User: What is the target, and where is the site?

Model: It is subunit IIB of a PTS glucose/sucrose transporter from Proteus mirabilis, possibly just one domain of the protein. The site spans helical surface, strands and nearby loops.

User: The binder is an 85-residue minibinder, and these are the sequences.

Target: MANKIEHLDTLASEIEKQAGGFSNIATLTHCMTRIRLILKDSSLFNTEALKQVDGVKGVVFNGEQHQVIVGMGTAAKVYSIMNKRMQKHR

Starting binder: NRLKLTDAQEFKAMDGAYPVLQRRLKRKGLSDEVDAREKFYLGKDGRMYLSVDIYDDTTPKKPFLFKVIFEIDENYNLKVVGARD

In silico complex, binder last:
Amino acid sequence: MANKIEHLDTLASEIEKQAGGFSNIATLTHCMTRIRLILKDSSLFNTEALKQVDGVKGVVFNGEQHQVIVGMGTAAKVYSIMNKRMQKHR
Amino acid sequence: NRLKLTDAQEFKAMDGAYPVLQRRLKRKGLSDEVDAREKFYLGKDGRMYLSVDIYDDTTPKKPFLFKVIFEIDENYNLKVVGARD
Repeated sequence: MANKIEHLDTLASEIEKQAGGFSNIATLTHCMTRIRLILKDSSLFNTEALKQVDGVKGVVFNGEQHQVIVGMGTAAKVYSIMNKRMQKHR
Repeated sequence: NRLKLTDAQEFKAMDGAYPVLQRRLKRKGLSDEVDAREKFYLGKDGRMYLSVDIYDDTTPKKPFLFKVIFEIDENYNLKVVGARD
């Protein structure tokens, strides 16, 4: 899977967009397969849009945390992109 | 500090790291429900490292579970050089 940086950038951008933008993300973490988000306003999270994104394997909400399942190895890379963008944005 | 890698370089290192981290989780009987915190840094010896701290994401306090430290070679392949529980 040598050259997937553009796909990872697209995944990162779609997650940010459908989470209501970086300003709406209170906490960003990841596990082995998922991006995990706590939002300032959860009503801005667009579950159905994210389910249609290539590379998104699932979307789960457990009452306070949104989880975007992107798969093993992908989650860390997407997190790295998103976290760097959030740090630069601040 | 001062270690700036391209995304391609970081991702190659992560590809080497994550199978090791996954095997360690399995060996310890732990689930994938952990927070992973990666840090790329240049050591005082001039060598490149990746440390990954793992925290339990199934409890409110997210206690530390373990850390693995990898040395990164010139081709961005990894070698475990330290681990802590």

How are its mutations judged?

Model: Each step is compared with the baseline, the best design so far. All structures and binding effects here are computed predictions, not experimental results.

User: What does F11M do, in the binder's first helix?

Model: The modelled interaction gets weaker. F11 rests against the target's L8, K77 and I81, whereas the methionine variant has no reliable pose. A flexible chain may fill this largely hydrophobic patch less well than a flat ring.

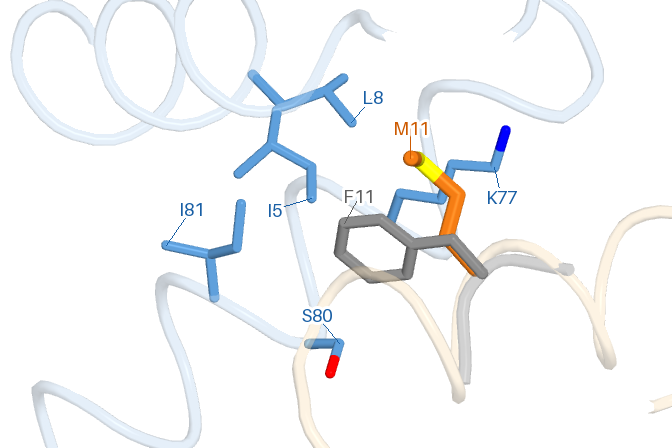
F11M overlaid on the earlier pose near target L8, K77 and I81, with the old side chain gray, the new orange and target residues blue. Dashes in these pictures mark polar contacts in a single prediction; the discussion ignores those that don't recur across predictions.

User: And E38D, in the first strand?

Model: It underperforms in silico. E38 hydrogen-bonds to the target's H30, and with aspartate the placement becomes uncertain. The charge is the same, so the shorter reach is a likely cause.

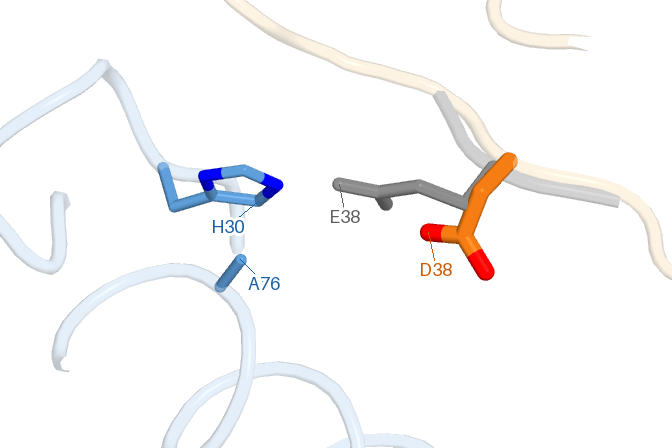
E38D overlaid on the earlier pose, beside target H30 and A76.

User: What about F11Y?

Model: This weakens the modelled interaction, and no dependable pose emerges. The ring remains, but its added hydroxyl may be hard to accommodate by the target's L8 and I81.

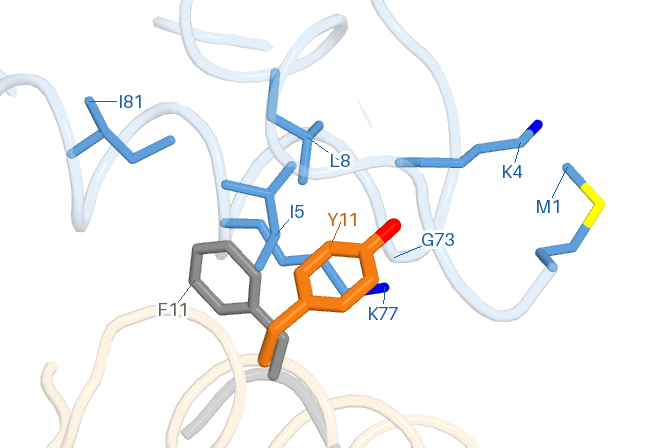
F11Y overlaid on the earlier pose, near target I5, L8, K77 and I81.

User: How does D15W fare, in the first helix?

Model: It underperforms in silico. D15 forms a salt bridge with the target's K77, which bulky, neutral tryptophan cannot replace. That may be why the binder has no clear placement.

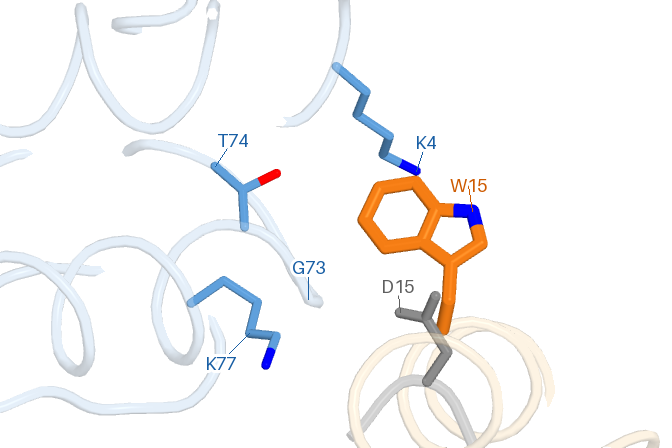
D15W with target K4, G73, T74 and K77.

User: And L25I together with E33A?

Model: The modelled interaction gets weaker, with no trustworthy pose. In the baseline, helical L25 leans on the target's M32, and loop residue E33 pairs with the target's R36. Either the altered branching or the missing charge could be responsible.

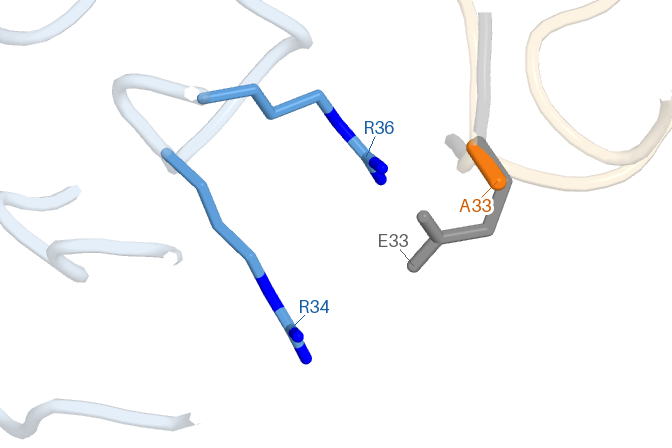
E33A overlaid on the earlier pose, near target R34 and R36.

User: What happens when F11A accompanies E38D?

Model: The pair underperforms in silico and lacks a settled pose. It removes the ring against the target's L8, K77 and I81 and shortens the partner of the target's H30. E38D is unfavorable alone, so alanine's share is unknown.

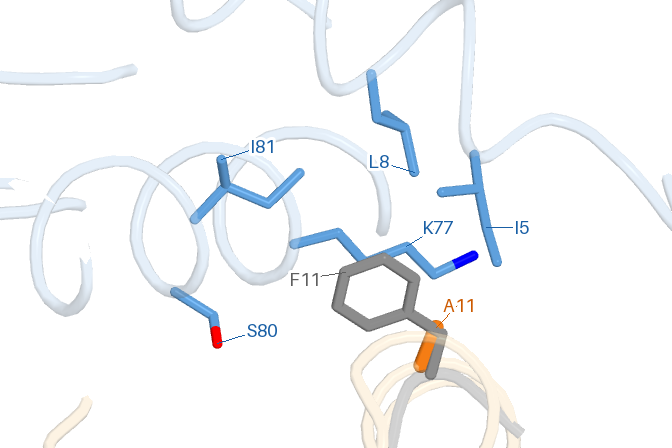
F11A overlaid on the earlier pose, near target L8, K77 and I81.

User: What does F11E do?

Model: The modelled interaction is about unchanged, so the starting design remains the baseline. Glutamate gives up the target's L8 and I81 but forms a salt bridge with K77, and the pose shifts. Binder D7 and E10 lose their bridges to target K84, and binder M14 leaves target A76. Meanwhile, binder Y18, D32 and V34 gain contacts with target G73, T33 and M32, respectively. This different arrangement seems to compensate for the missing ring.

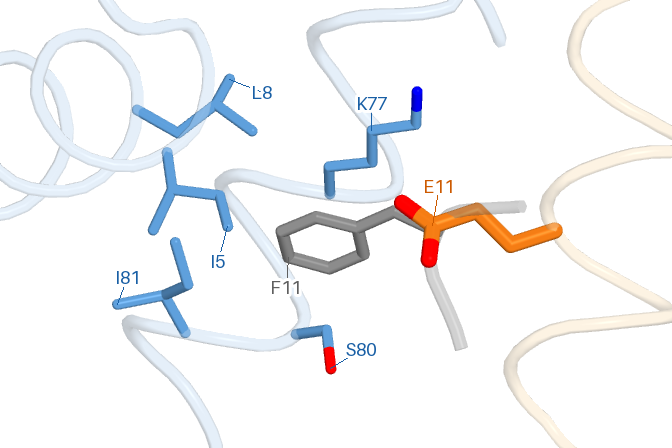
F11E with target L8, K77 and I81.

User: And E33Y?

Model: It performs much like the baseline in silico and is not kept. The salt bridge to target R36 gives way to tyrosine lying against that arginine and hydrogen-bonding to target Q67, apparently an even trade.

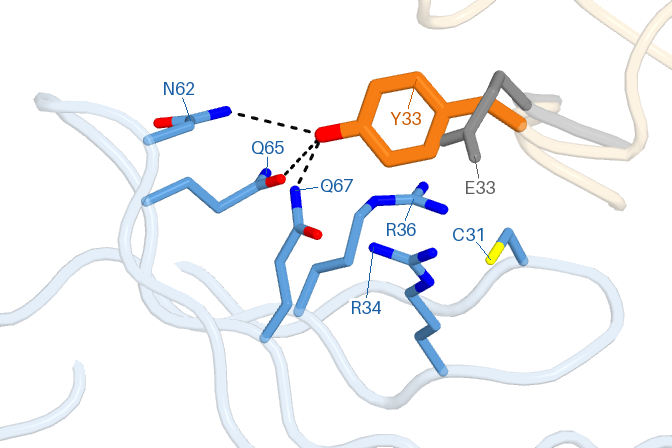
E33Y with target R34, R36 and Q67.

User: What about D35S, in the first strand?

Model: The modelled interaction gets much stronger, making this the new baseline. Aspartate sits against the target's T29, while serine only brushes T29, H30, C31 and R36. The gains are nearby: binder D32 forms a hydrogen bond between its backbone and that of target M32, and the backbone of binder E33 bonds to target R36. A smaller, uncharged residue plausibly lets this stretch settle against the target.

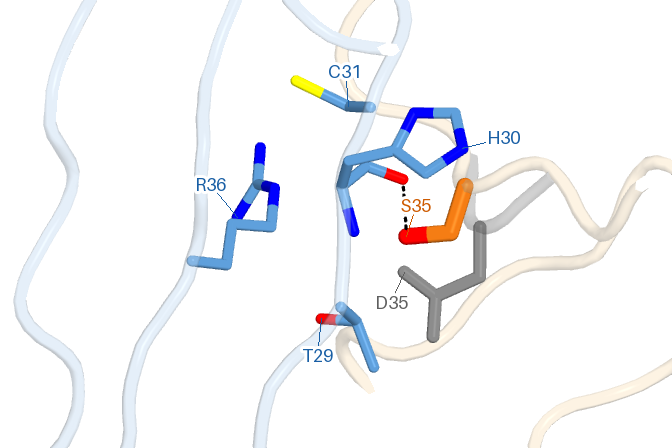
D35S with target T29, H30, C31 and R36.

User: And its neighbor, A36V?

Model: It outperforms the baseline in silico and is carried forward. Valine preserves alanine's backbone hydrogen bonds with the target's H30 and adds packing against H30, C31 and M32. Its branched shape suits a strand and probably fills spare room.

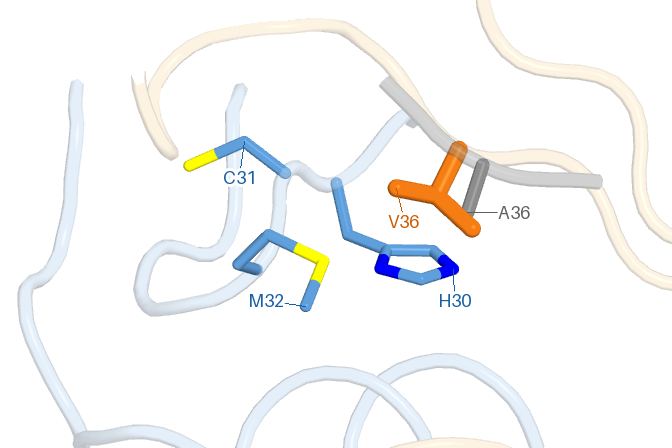
A36V with target H30, C31 and M32.

User: How does D57I do, in a binder loop?

Model: The modelled interaction gets weaker. D57 has no persistent target contact in this baseline, and isoleucine gains one with the target's R36, so contacts alone do not explain the result. Losing a negative charge near that arginine may matter.

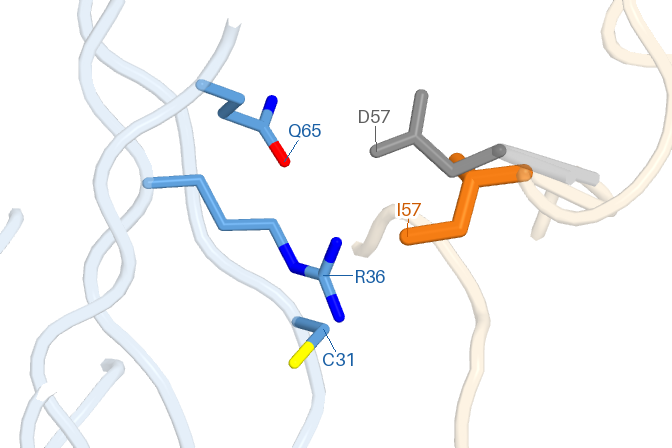
D57I with target C31, R36 and Q65.

User: What about Q22A with E33S?

Model: Together they strengthen the modelled interaction and become the baseline. In the first helix, A22 keeps glutamine's contact with target M72. S33 loses a salt bridge to target R34 and a backbone bond to target R36, which it now only grazes. Binder L21 gains target M32 as binder V36 lets go of it. Binder D32 picks up target C31 and swaps its backbone-to-backbone bond with M32 for one from its side chain. Smaller residues may allow a better fit, but neither mutation can be credited alone.

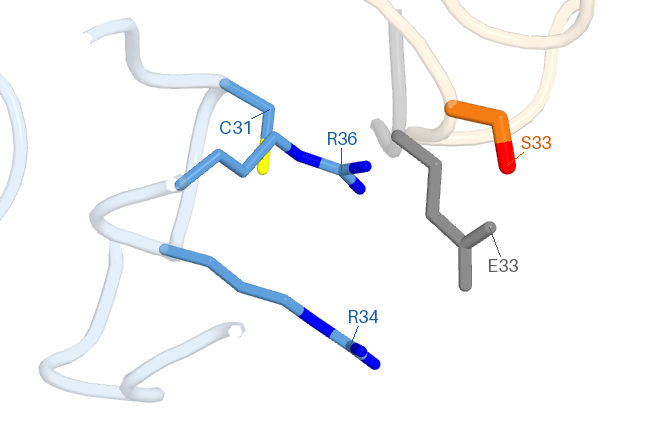
E33S with target C31, R34 and R36.

User: And D32F with K62M?

Model: That combination underperforms in silico. Binder D32 hydrogen-bonds to the target's M32, T33 and R36, whereas phenylalanine manages only packing and a backbone bond with M32. Binder position 62 loses a faint contact with target T29. Binder S33 and V36 gain contacts, but V34 leaves target C31 and D57 loses a hydrogen bond to target Q65. The broken polar network is a plausible cause, though K62M may contribute.

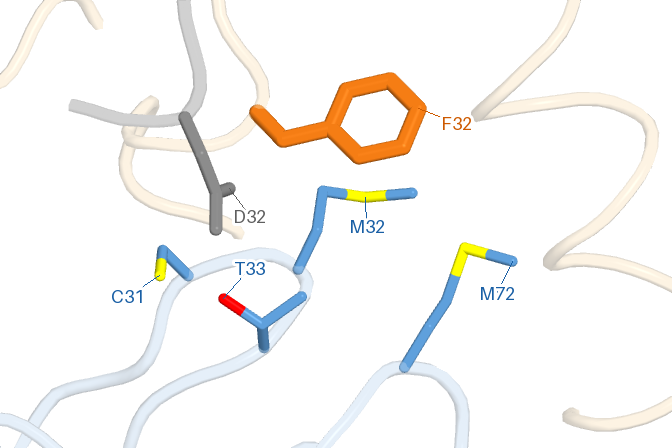
D32F with target C31, M32, T33 and M72.

User: What does F70Y do, in the third strand?

Model: The modelled interaction gets far weaker. Neither residue makes lasting contact with the target, yet binder Y18 loses target M72, and binder D32 loses target C31 and its bond to the M32 backbone. The effect looks indirect: perhaps the hydroxyl disturbs the binder's own packing.

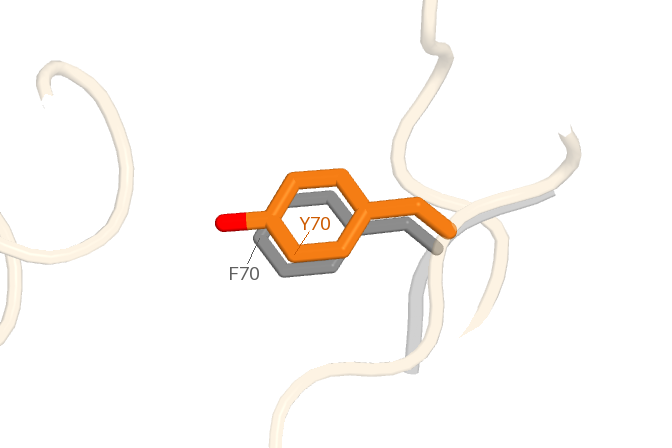
F70Y, with no target residue close enough to be drawn.

User: And V36Y with E38Y?

Model: They underperform in silico by a wide margin. Y36 touches the target's H30, C31 and M32 but lacks valine's backbone bonds with H30, and Y38 loses glutamate's bond to that histidine. Binder L21 and L25 also leave target M32, and A22 leaves target M72. Two large rings probably crowd the interface, though their separate effects are unknown.

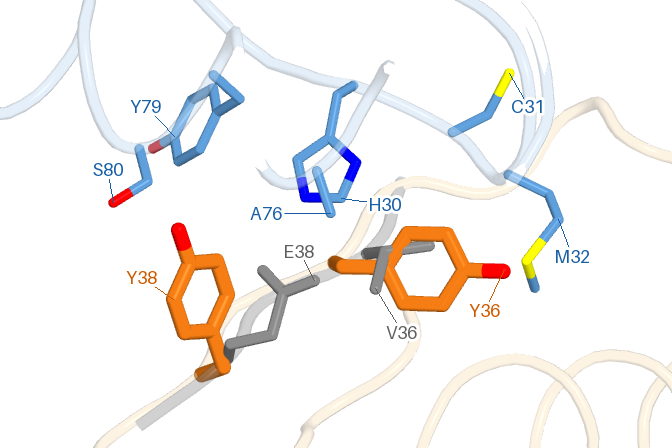
V36Y and E38Y with target H30, C31, M32 and A76.

User: What about M48R, in the second strand?

Model: The modelled interaction stays about level, and the baseline stands. Neither side chain engages the target consistently, which fits the lack of effect.

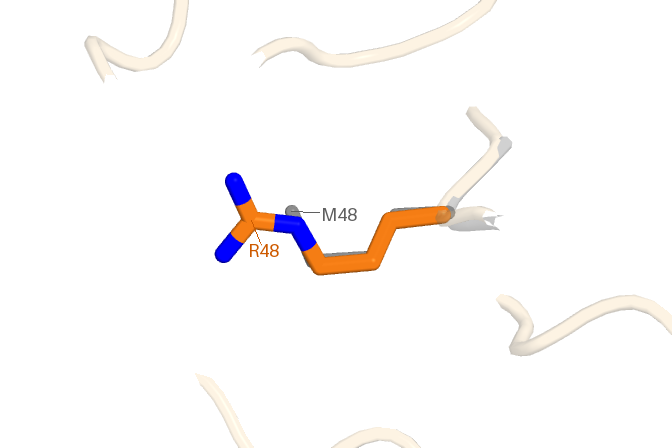
M48R, with no target residue close enough to be drawn.

User: Which design is best overall?

Model: The one carrying Q22A, E33S, D35S and A36V. It far outperforms the starting design in silico, and its interface is predicted with confidence.

Final binder: NRLKLTDAQEFKAMDGAYPVLARRLKRKGLSDSVSVREKFYLGKDGRMYLSVDIYDDTTPKKPFLFKVIFEIDENYNLKVVGARD

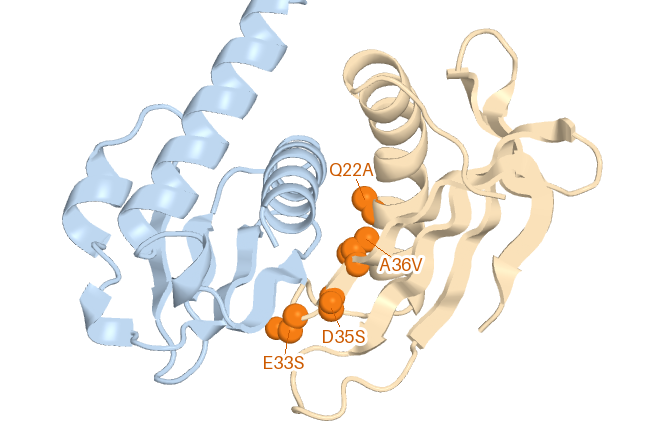
The final complex, with the target pale blue, the binder pale orange and side chains that differ from the start as orange spheres.

User: So what does this target want from a binder?

Model: The predictions favor a helix that combines acidic and hydrophobic side chains. Binder D7 and E10 pair with target K84, and D15 with target K77. F11 covers the target's I5, L8, K77 and I81, and only glutamate matches it among the replacements tried, in a shifted pose. Binder M14, Y18, L21, A22 and L25 cover the target's A76, M72 and M32.

Along the target's H30 to T33, the predictions favor close backbone contact. That means small, neutral serine at binder position 35, compact valine at 36 and glutamate's reach at 38. Binder D32 supplies a hydrogen-bond network, and D57 meets target R36 and Q65 in the final model. Position 33 does not appear to need a charge.

The predictions argue against hydrophobic replacements for the binder's D15 and D57, and probably D32. They also disfavor methionine or tyrosine at 11, aspartate at 38, paired tyrosines at 36 and 38, and a hydroxyl on F70, even though that residue lies away from the interface.